A nanobody against a DUF1524 domain-containing protein: questions on swaps at the interface

A helix tyrosine is the landmark of this site. It stands among arginines, with a strand and a loop aspartate close by, so a binder here meets aromatic surface, positive charge and one negative spot together. The target is a DUF1524 domain-containing protein from Actinomycetota. Every structure and every binding outcome below is computed, not measured.

Target sequence: MAAHTGYSRAKFSSGWGSIAQGDRTCDLRNYILTRDLTKITRKAYDWCLVATGDLKDPYTGKLIHFVRGVKTSNAVQIDHVVALSNAWGTGAQRISETSRYQLANDPLNLLAVDGPTNSSKSDKDASLFLPRVGYQCKYVARQLAVKKRYKLWVTSPEKSAMLRVLNTCPKQNLP
Starting nanobody: DVQLQASGGGSVQAGGSLRLSCVASQNVLYFYTMGWYRQVPGSQRERVALIWAGRTDYAGSVEGRFTISRDNAKNSIYLQMNNLKPEDSAVYYCRAQTVFSYWGQGTQVTVSS

Co-folded model of the target and the binder:
């Protein structure tokens, strides 16, 4: 693990980037909500804004009814599957600012999840946090795909945890 | 980083069909918005069809005639174009979209009357 000095989220991105959807440009949070939720509705005044939808939370398996609002939006959060702080300590401080921006805004590294579970995951790697058993193989494979794409390494405890999971799913491919 | 290779263009009579293919160099199509755009000389590229996470979007001029699809195992997207009209003649480009865009080289579609 490299030193964490100099880390801040601003080293990666100052908020969500934007991505085109049809004839519109939407922020990545709403893009990922559109990708990951079912039965979505949108705000009449701004098609990019997801108003409601259903999430089958990959981390817990719970069905979550997303409703946009000051007190309700945090029930579904967009997780960096490889947390930015972990990325910083495992090689992201060695890559360009452009690559860090891409990592923070890459849909491969973004997932709509249960808010409380995302808070508990925090910046933990696979040695300290794993989702429900039924998603662990996909979770580890996705983390490895992100780390490969951005030339990040895994620590020894992280590698051991990942191998334990992958031994249960020998046919799991990197996404 | 992502390289896209489009193919399948050609000449066809009005009412005919063509199928375009676009292969990506990396296994990333599942997570990105993928799409087809087209351009006639002197105009901007226009959206034809998009696909992301099981959702699709079509320009009104092609809806019901064109179908976008994705095969993650082959790292490919396709555009099935049916009931082609002369106004569908253009260079067709595939696009993989994150906060940056990756474009394929174009493939020419020509529809004769």
């Amino acid at each position: 693990m490299a030193a964490h000095t100099g880390y801040s989220r601003a080293k990666f991105s100052s908020g969500w980037g934007s991505i085109a959807q049809g004839d519109r440009t939407c922020d990545l949070r709403n893009y990922i909500l559109t990708r990951d939720l079912t039965k979505i509705t949108r705000k009449a005044y701004d098609w990019c804004l997801v108003a409601t939808g259903d999430l089958k939370d990959p981390y817990t398996g719970k069905l979550i009814h997303f409703v946009r609002g000051v007190k309700t939006s945090n029930a579904v959060q967009i997780d960096h599957v490889v947390a930015l702080s972990n990325a910083w300590g495992t090689g992201a401080q060695r890559i360009s600012e452009t690559s860090r921006y891409q990592l923070a805004n890459d849909p491969l590294n973004l997932l709509a999840v249960d808010g409380p579970t995302n808070s508990s995951k925090s910046d933990k790697d696979a040695s300290l946090f794993l989702p429900r058993v039924g998603y662990q193989c996909k979770y580890v494979a996705r983390q490895l795909a992100v780390k490969k794409r951005y030339k990040l390494w895994v620590t020894s405890p992280e590698k051991s945890a990942m191998l334990r999971v992958l031994n249960t799913c020998p046919k799991q491919n990197l996404p | 980083d992502v390289q896209l290779q489009a193919s399948g263009g050609g000449s066809v009579q009005a009412g005919g069909s063509l199928r375009l293919s676009c292969v990506a160099s990396q296994n990333v199509l599942y997570f990105y918005t993928m799409g087809w755009y087209r351009q006639v000389p002197g105009s901007q590229r226009e959206r034809v069809a998009l696909i992301w996470a099981g959702r699709t979007d079509y320009a009104g001029s092609v809806e019901g005639r064109f179908t976008i699809s994705r095969d993650n195992a082959k790292n490919s997207i396709y555009l099935q174009m049916n009931n082609l009209k002369p106004e569908d003649s253009a260079v067709y480009y595939c696009r993989a979209q994150t906060v940056f865009s990756y474009w394929g080289q174009g493939t020419q579609v020509t529809v004769s009357s």

The landmark is target Y31; the arginines are R35, R142 and R149, and the aspartate is D23. Residues are numbered sequentially along each chain. "The template" means the best design so far, beginning with the starting nanobody, and each design is compared with it.

1. Binder R55, in CDR2, lies against target T34 and I40. The swap is R55F. What does a ring do here in place of a charge?
Result: the swap is computed to be favorable, and F55 joins the template. F55 keeps T34 but not I40, while binder Y30 now rests on target R35. R55 had no acidic partner among its contacts, so giving up its charge probably costs little.

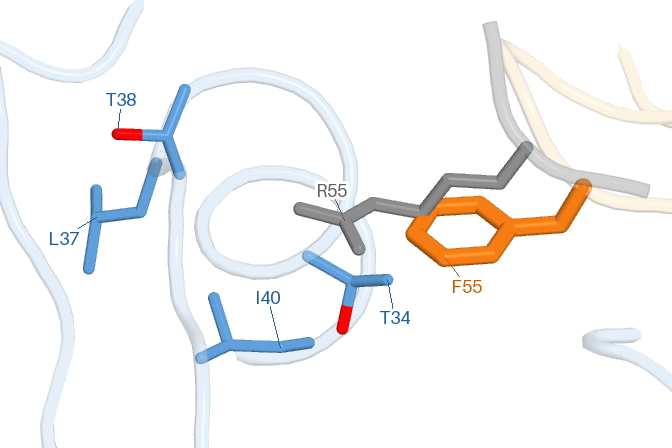
Close-up of R55F with target residues T34, L37, T38 and I40; the old side chain is gray, the new one orange and the target blue. The close-ups each come from a single predicted structure, whose polar contacts are dashed; only those that persist from model to model count as bonds in the text.

2. This design combines T33N + F55L + D57T + V99E. T33 hydrogen-bonds to target A20 and Y31, F55 touches T34, D57 touches G22, and V99 in CDR3 sits against G17, Y101 and N105. Can the interface take all four?
Result: computed binding goes down sharply, and the template stays. The model settles on no reliable placement, so there are no new contacts to read. A charge at 99, among uncharged neighbors, is one likely problem, but the four swaps cannot be separated.

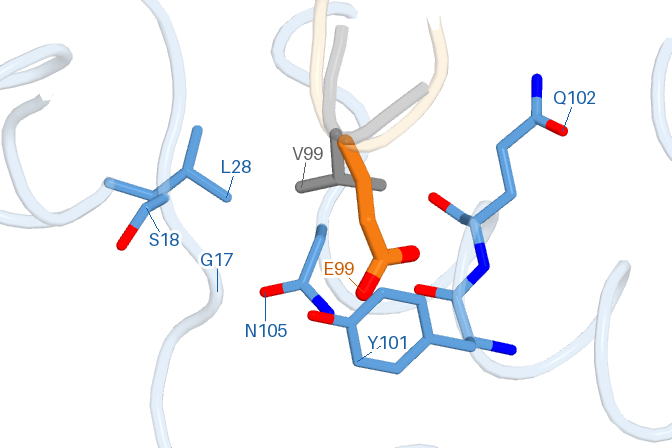
Close-up of V99E, laid onto the template's pose, with target residues G17, S18, L28, Y101, Q102 and N105.

3. Binder T98, in CDR3, makes only light contact with target S18, I19 and P107. The swap is T98F. Is there room for a large ring?
Result: the design ranks far lower, and T98 stays. No trustworthy pose emerges. Phenylalanine is much bulkier than threonine, so crowding is the likely trouble.

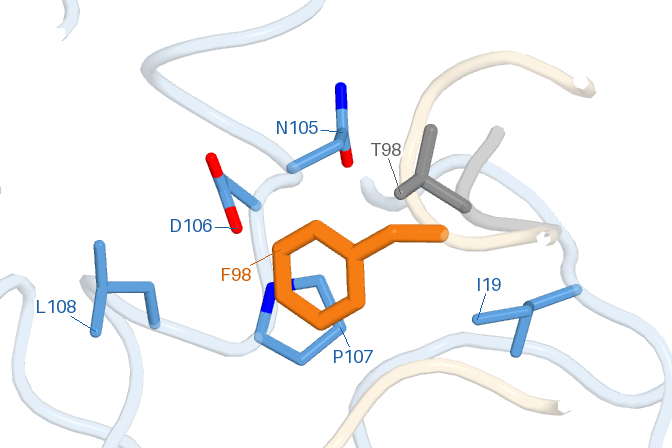
Close-up of T98F, laid onto the template's pose, with target residues I19, N105, D106, P107 and L108.

4. Binder A53, in CDR2, touches target R35 with its small methyl group. The swap is A53F. What changes when that side chain becomes a ring?
Result: computed binding goes up by a large margin, and F53 enters the template. F53 now covers target Y31, T34 and R35, although binder W52 loses its contact with Y31. The likely gain is broad aromatic surface against a tyrosine and an arginine.

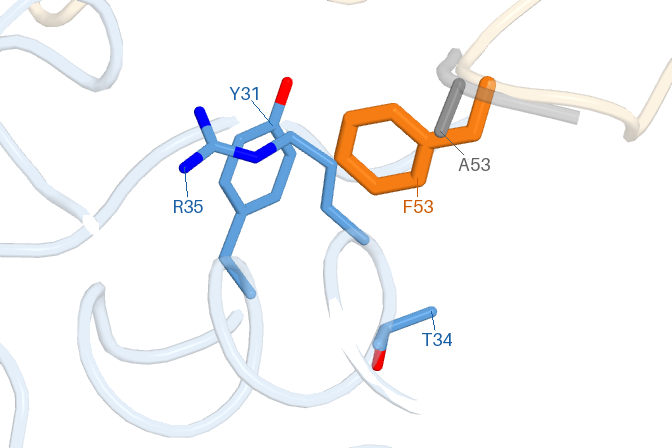
Close-up of A53F with target residues Y31, T34 and R35.

5. Here the swaps are V28P + Y30R + F31Y + D57F. V28 touches target R149, and Y30 rests on R35. F31 packs against R35, P107, L108, R142 and P175, while D57 sits near the like-charged D23. How does the set fare?
Result: the set is computed to be unfavorable, and none of it is kept. Y31 of the binder holds the same packing but loses its backbone hydrogen bond to target Y31. F57 packs on D23, and R30 only grazes P175. Repulsion between R30 and target R35 may contribute, though no swap is isolated.

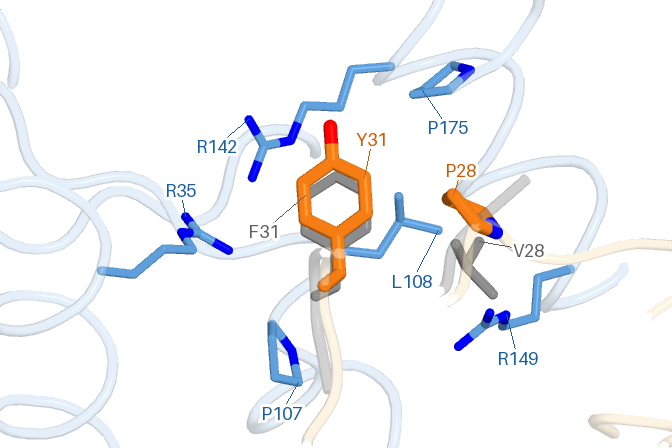
Close-up of F31Y and V28P with target residues R35, P107, L108, R142, R149 and P175.

6. Next come F31K + Y32R + F53H + T98D. F31 and F53 have the contacts already described, and T98 lightly meets I19 and Q102. Y32 hydrogen-bonds to target D106 and R149 and packs on D106 and P107. Does more charge suit this surface?
Result: the design ranks far below the template, which is unchanged. Its placement is too uncertain to interpret. K31 and R32 would bring positive charge towards target arginines, a plausible source of repulsion, but the swaps were made together.

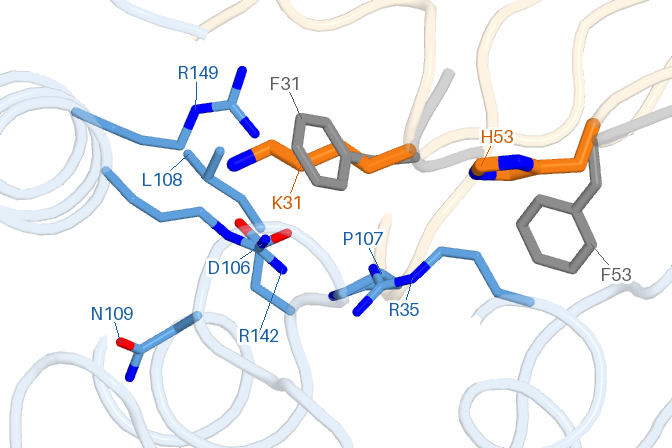
Close-up of F53H and F31K, laid onto the template's pose, with target residues R35, D106, P107, L108, N109, R142 and R149.

7. This design carries F31I + D57Y + T98I + V99I. F31, D57 and T98 are placed as before, and V99 touches target Y101, Q102 and N105. Can branched aliphatic side chains serve at three of these positions?
Result: computed binding drops heavily, and the template stands. Without a dependable pose, the contacts offer no explanation. The loss of the ring at 31 is one candidate among four.

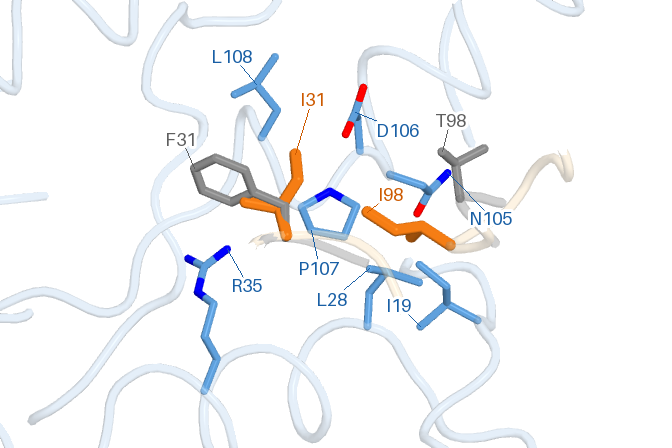
Close-up of F31I and T98I, laid onto the template's pose, with target residues I19, L28, R35, N105, D106, P107 and L108.

8. The swaps are N27L + Y32Q + W52E + Y102N. The N27 side chain hydrogen-bonds to the backbone of target L174. Y32 bonds to D106 and R149, W52 packs on Q21 and G22, and Y102 bonds to Q102. What happens when all four change?
Result: this is computed to be strongly unfavorable, and nothing is carried forward. The model finds no convincing arrangement. Three aromatic side chains disappear at once, which probably matters, but this design cannot say which counts most.

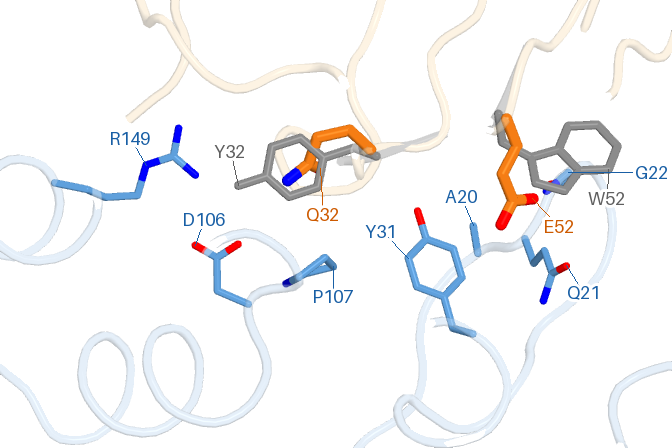
Close-up of Y32Q and W52E, laid onto the template's pose, with target residues A20, Q21, G22, Y31, D106, P107 and R149.

9. Binder W52, in CDR2, packs on target Q21 and G22. The swap is W52L, alone. Will a smaller greasy side chain do?
Result: the design ranks far lower, so W52 remains. L52 touches Q21 and Y31, and F55 even gains W47, so the contacts alone do not explain so large a fall. Lost aromatic surface is a reasonable guess.

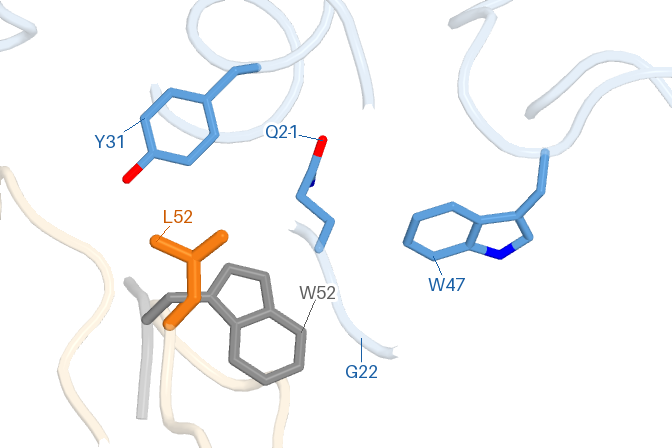
Close-up of W52L with target residues Q21, G22, Y31 and W47.

10. Binder Y32, in CDR1, hydrogen-bonds to target D106 and R149 and packs on D106 and P107. The swap is Y32F, which removes only the hydroxyl. How much does that group matter?
Result: computed binding falls by a large margin, and Y32 stays. The new pose is unreliable. Phenylalanine keeps the ring but cannot make the side-chain hydrogen bonds, so their loss is the likely reason.

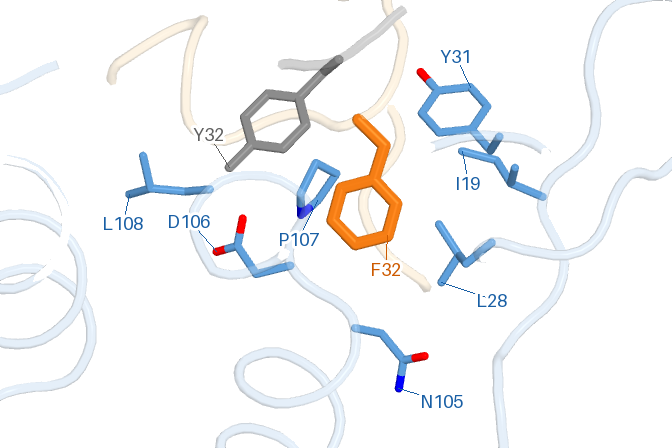
Close-up of Y32F with target residues I19, L28, Y31, N105, D106, P107 and L108.

11. Binder Y102, at the end of CDR3, hydrogen-bonds to target Q102. The swap is Y102T. Can a shorter hydroxyl side chain take over?
Result: it is computed to be highly unfavorable, and the template keeps Y102. T102 holds no lasting contact with the target. It is probably too short to reach Q102.

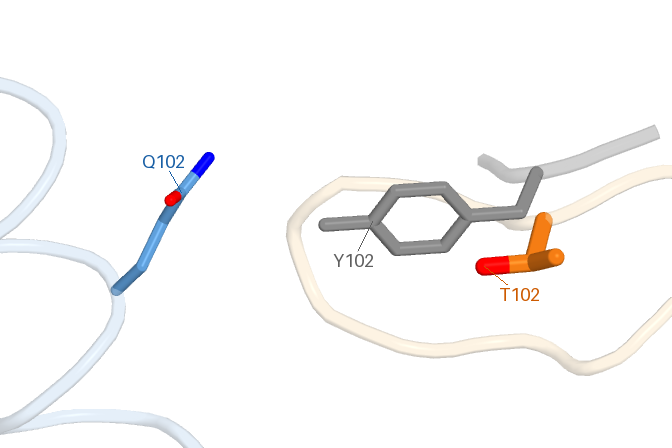
Close-up of Y102T with target residue Q102.

12. Binder Y30, in CDR1, lies against target R35. The swap is Y30V. Is the ring needed?
Result: the design ranks lower, a plain loss rather than a large one, and Y30 is retained. V30 makes no steady contact, and binder V28 also lets go of R149. Valine probably offers too little surface to the arginine.

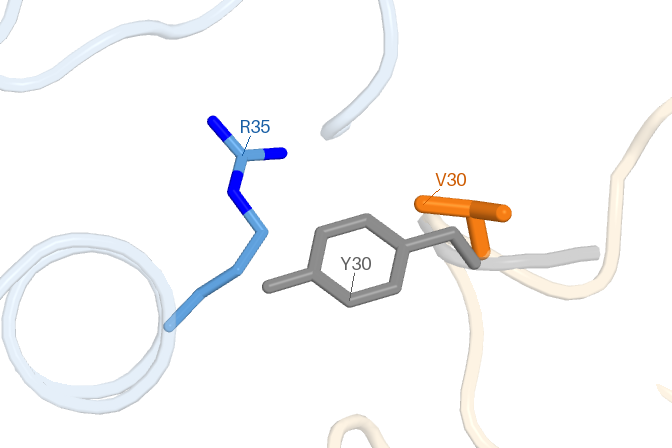
Close-up of Y30V with target residue R35.

13. Binder Y32 is tested again, with its bonds to target D106 and R149 in place. The swap is Y32D. Would an acid work between an aspartate and an arginine?
Result: computed binding goes down steeply, and the template is unchanged. No firm pose results. Any attraction to R149 is probably offset by repulsion from D106, and the ring is gone too.

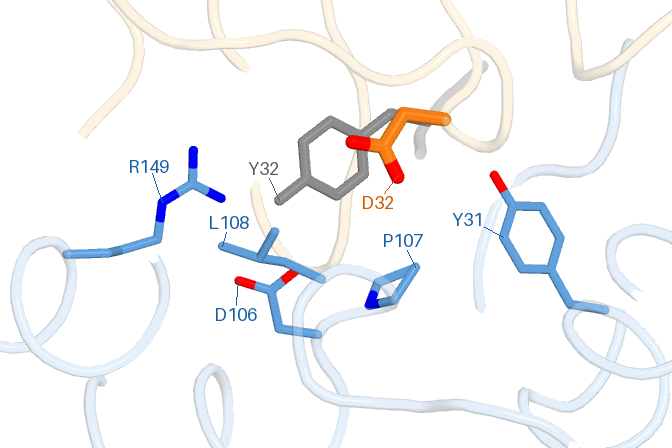
Close-up of Y32D, laid onto the template's pose, with target residues Y31, D106, P107, L108 and R149.

14. Binder T33, in CDR1, uses its side chain to hydrogen-bond to the backbone of target A20 and G22, and its own backbone bonds to Y31. The swap is T33S. Does one methyl group count?
Result: the design ranks far lower, and T33 stays. S33 only skims A20 and Y31, even though binder R47 gains a salt bridge with D23. Serine keeps the hydroxyl, so the missing methyl probably matters.

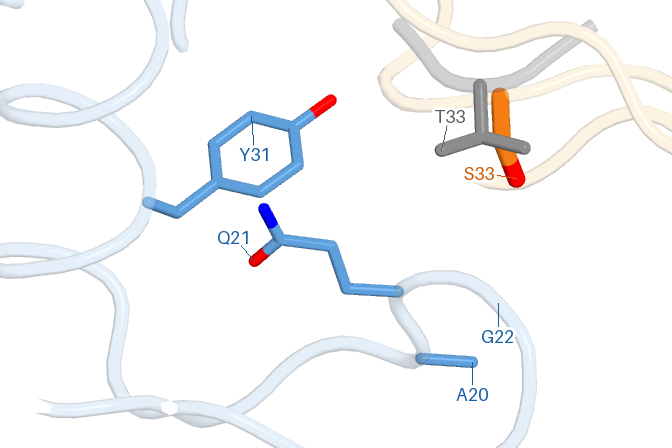
Close-up of T33S with target residues A20, Q21, G22 and Y31.

15. The swaps are F31Y + M34V + D57K + Q97D. F31 has its broad packing, M34 touches nothing on the target, D57 sits near like-charged D23, and Q97 packs on A20. What does this mixture do?
Result: it is computed to be favorable, and all four swaps enter the template. K57 forms a salt bridge with D23. Binder Y31 keeps P107, L108 and R142 but loses R35 and P175; D97 still meets A20, and V34 touches nothing. Turning a like charge into an opposite one at 57 is the likeliest help, though it is not isolated.

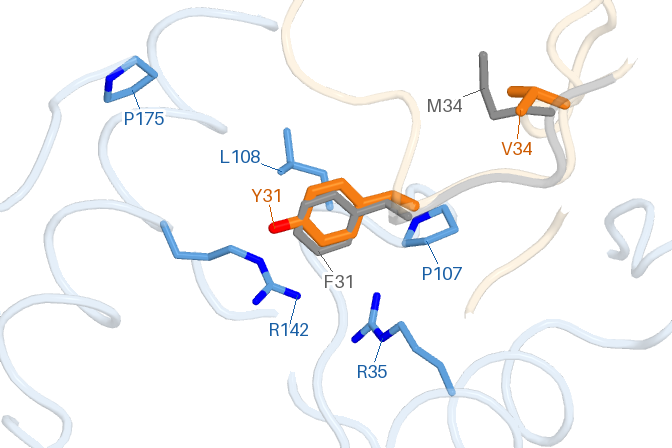
Close-up of F31Y and M34V with target residues R35, P107, L108, R142 and P175.

16. Binder F53 covers target Y31, T34 and R35. The swap is F53E. Could an acid do better among these arginines?
Result: computed binding goes down by a large margin, and F53 stays. The binder shifts to a different pose, where E53 forms a salt bridge with R142 and meets Y135. That new attraction apparently does not repay the lost aromatic packing.

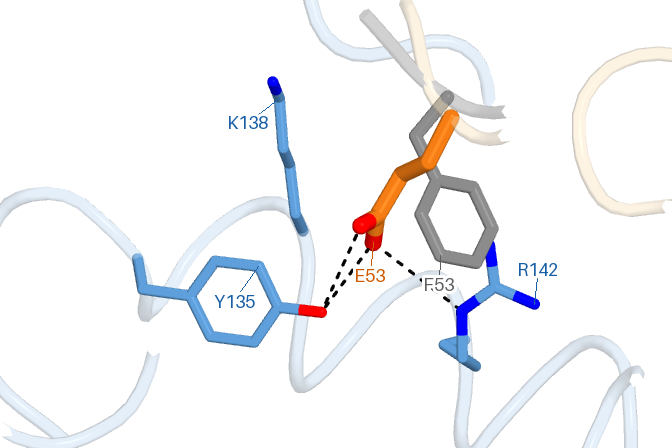
Close-up of F53E, with the old binder laid onto the new pose, and target residues Y135, K138 and R142.

The overall best is the design from question 15, which carries R55F + A53F + F31Y + M34V + D57K + Q97D and ranks far above the starting nanobody.

Final nanobody: DVQLQASGGGSVQAGGSLRLSCVASQNVLYYYTVGWYRQVPGSQRERVALIWFGFTKYAGSVEGRFTISRDNAKNSIYLQMNNLKPEDSAVYYCRADTVFSYWGQGTQVTVSS

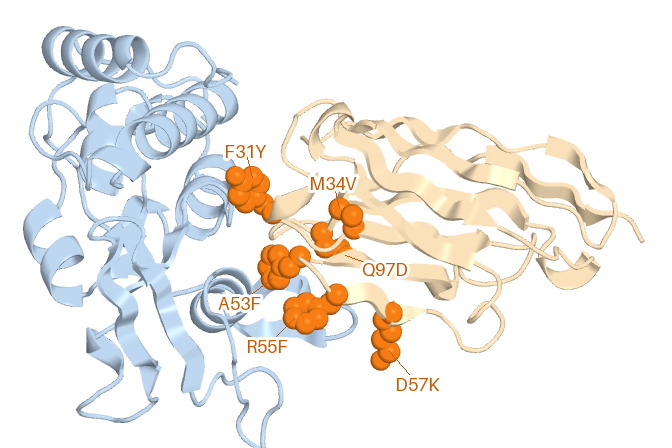
The whole final complex, with the target pale blue, the binder pale orange and the side chains that differ from the start as orange spheres.

What does this target want from a binder? The predictions favor aromatic side chains at several positions. F53 should cover target Y31, T34 and R35, W52 should lie on Q21 and G22, and Y30 should rest on R35. Position 32 needs a tyrosine, with both ring and hydroxyl, beside D106. Y102 should reach Q102. T33 needs its hydroxyl and its methyl group against A20 and G22.

Other lessons are less certain. Phenylalanine beats arginine at 55, but leucine was tried only within a set. Lysine at 57 suits D23 on charge grounds, yet it too arrived with other swaps. Position 31 accepts phenylalanine or tyrosine in good designs; lysine and isoleucine appear only in failing sets. V99 is best left alone, since its replacements were never tested singly.

What the predictions advise against is a bulky ring at 98, an acid at 32 or 53, and trimming W52, Y102 or T33. Adding positive charge near the target's arginines also looks risky, although that rests on combined swaps.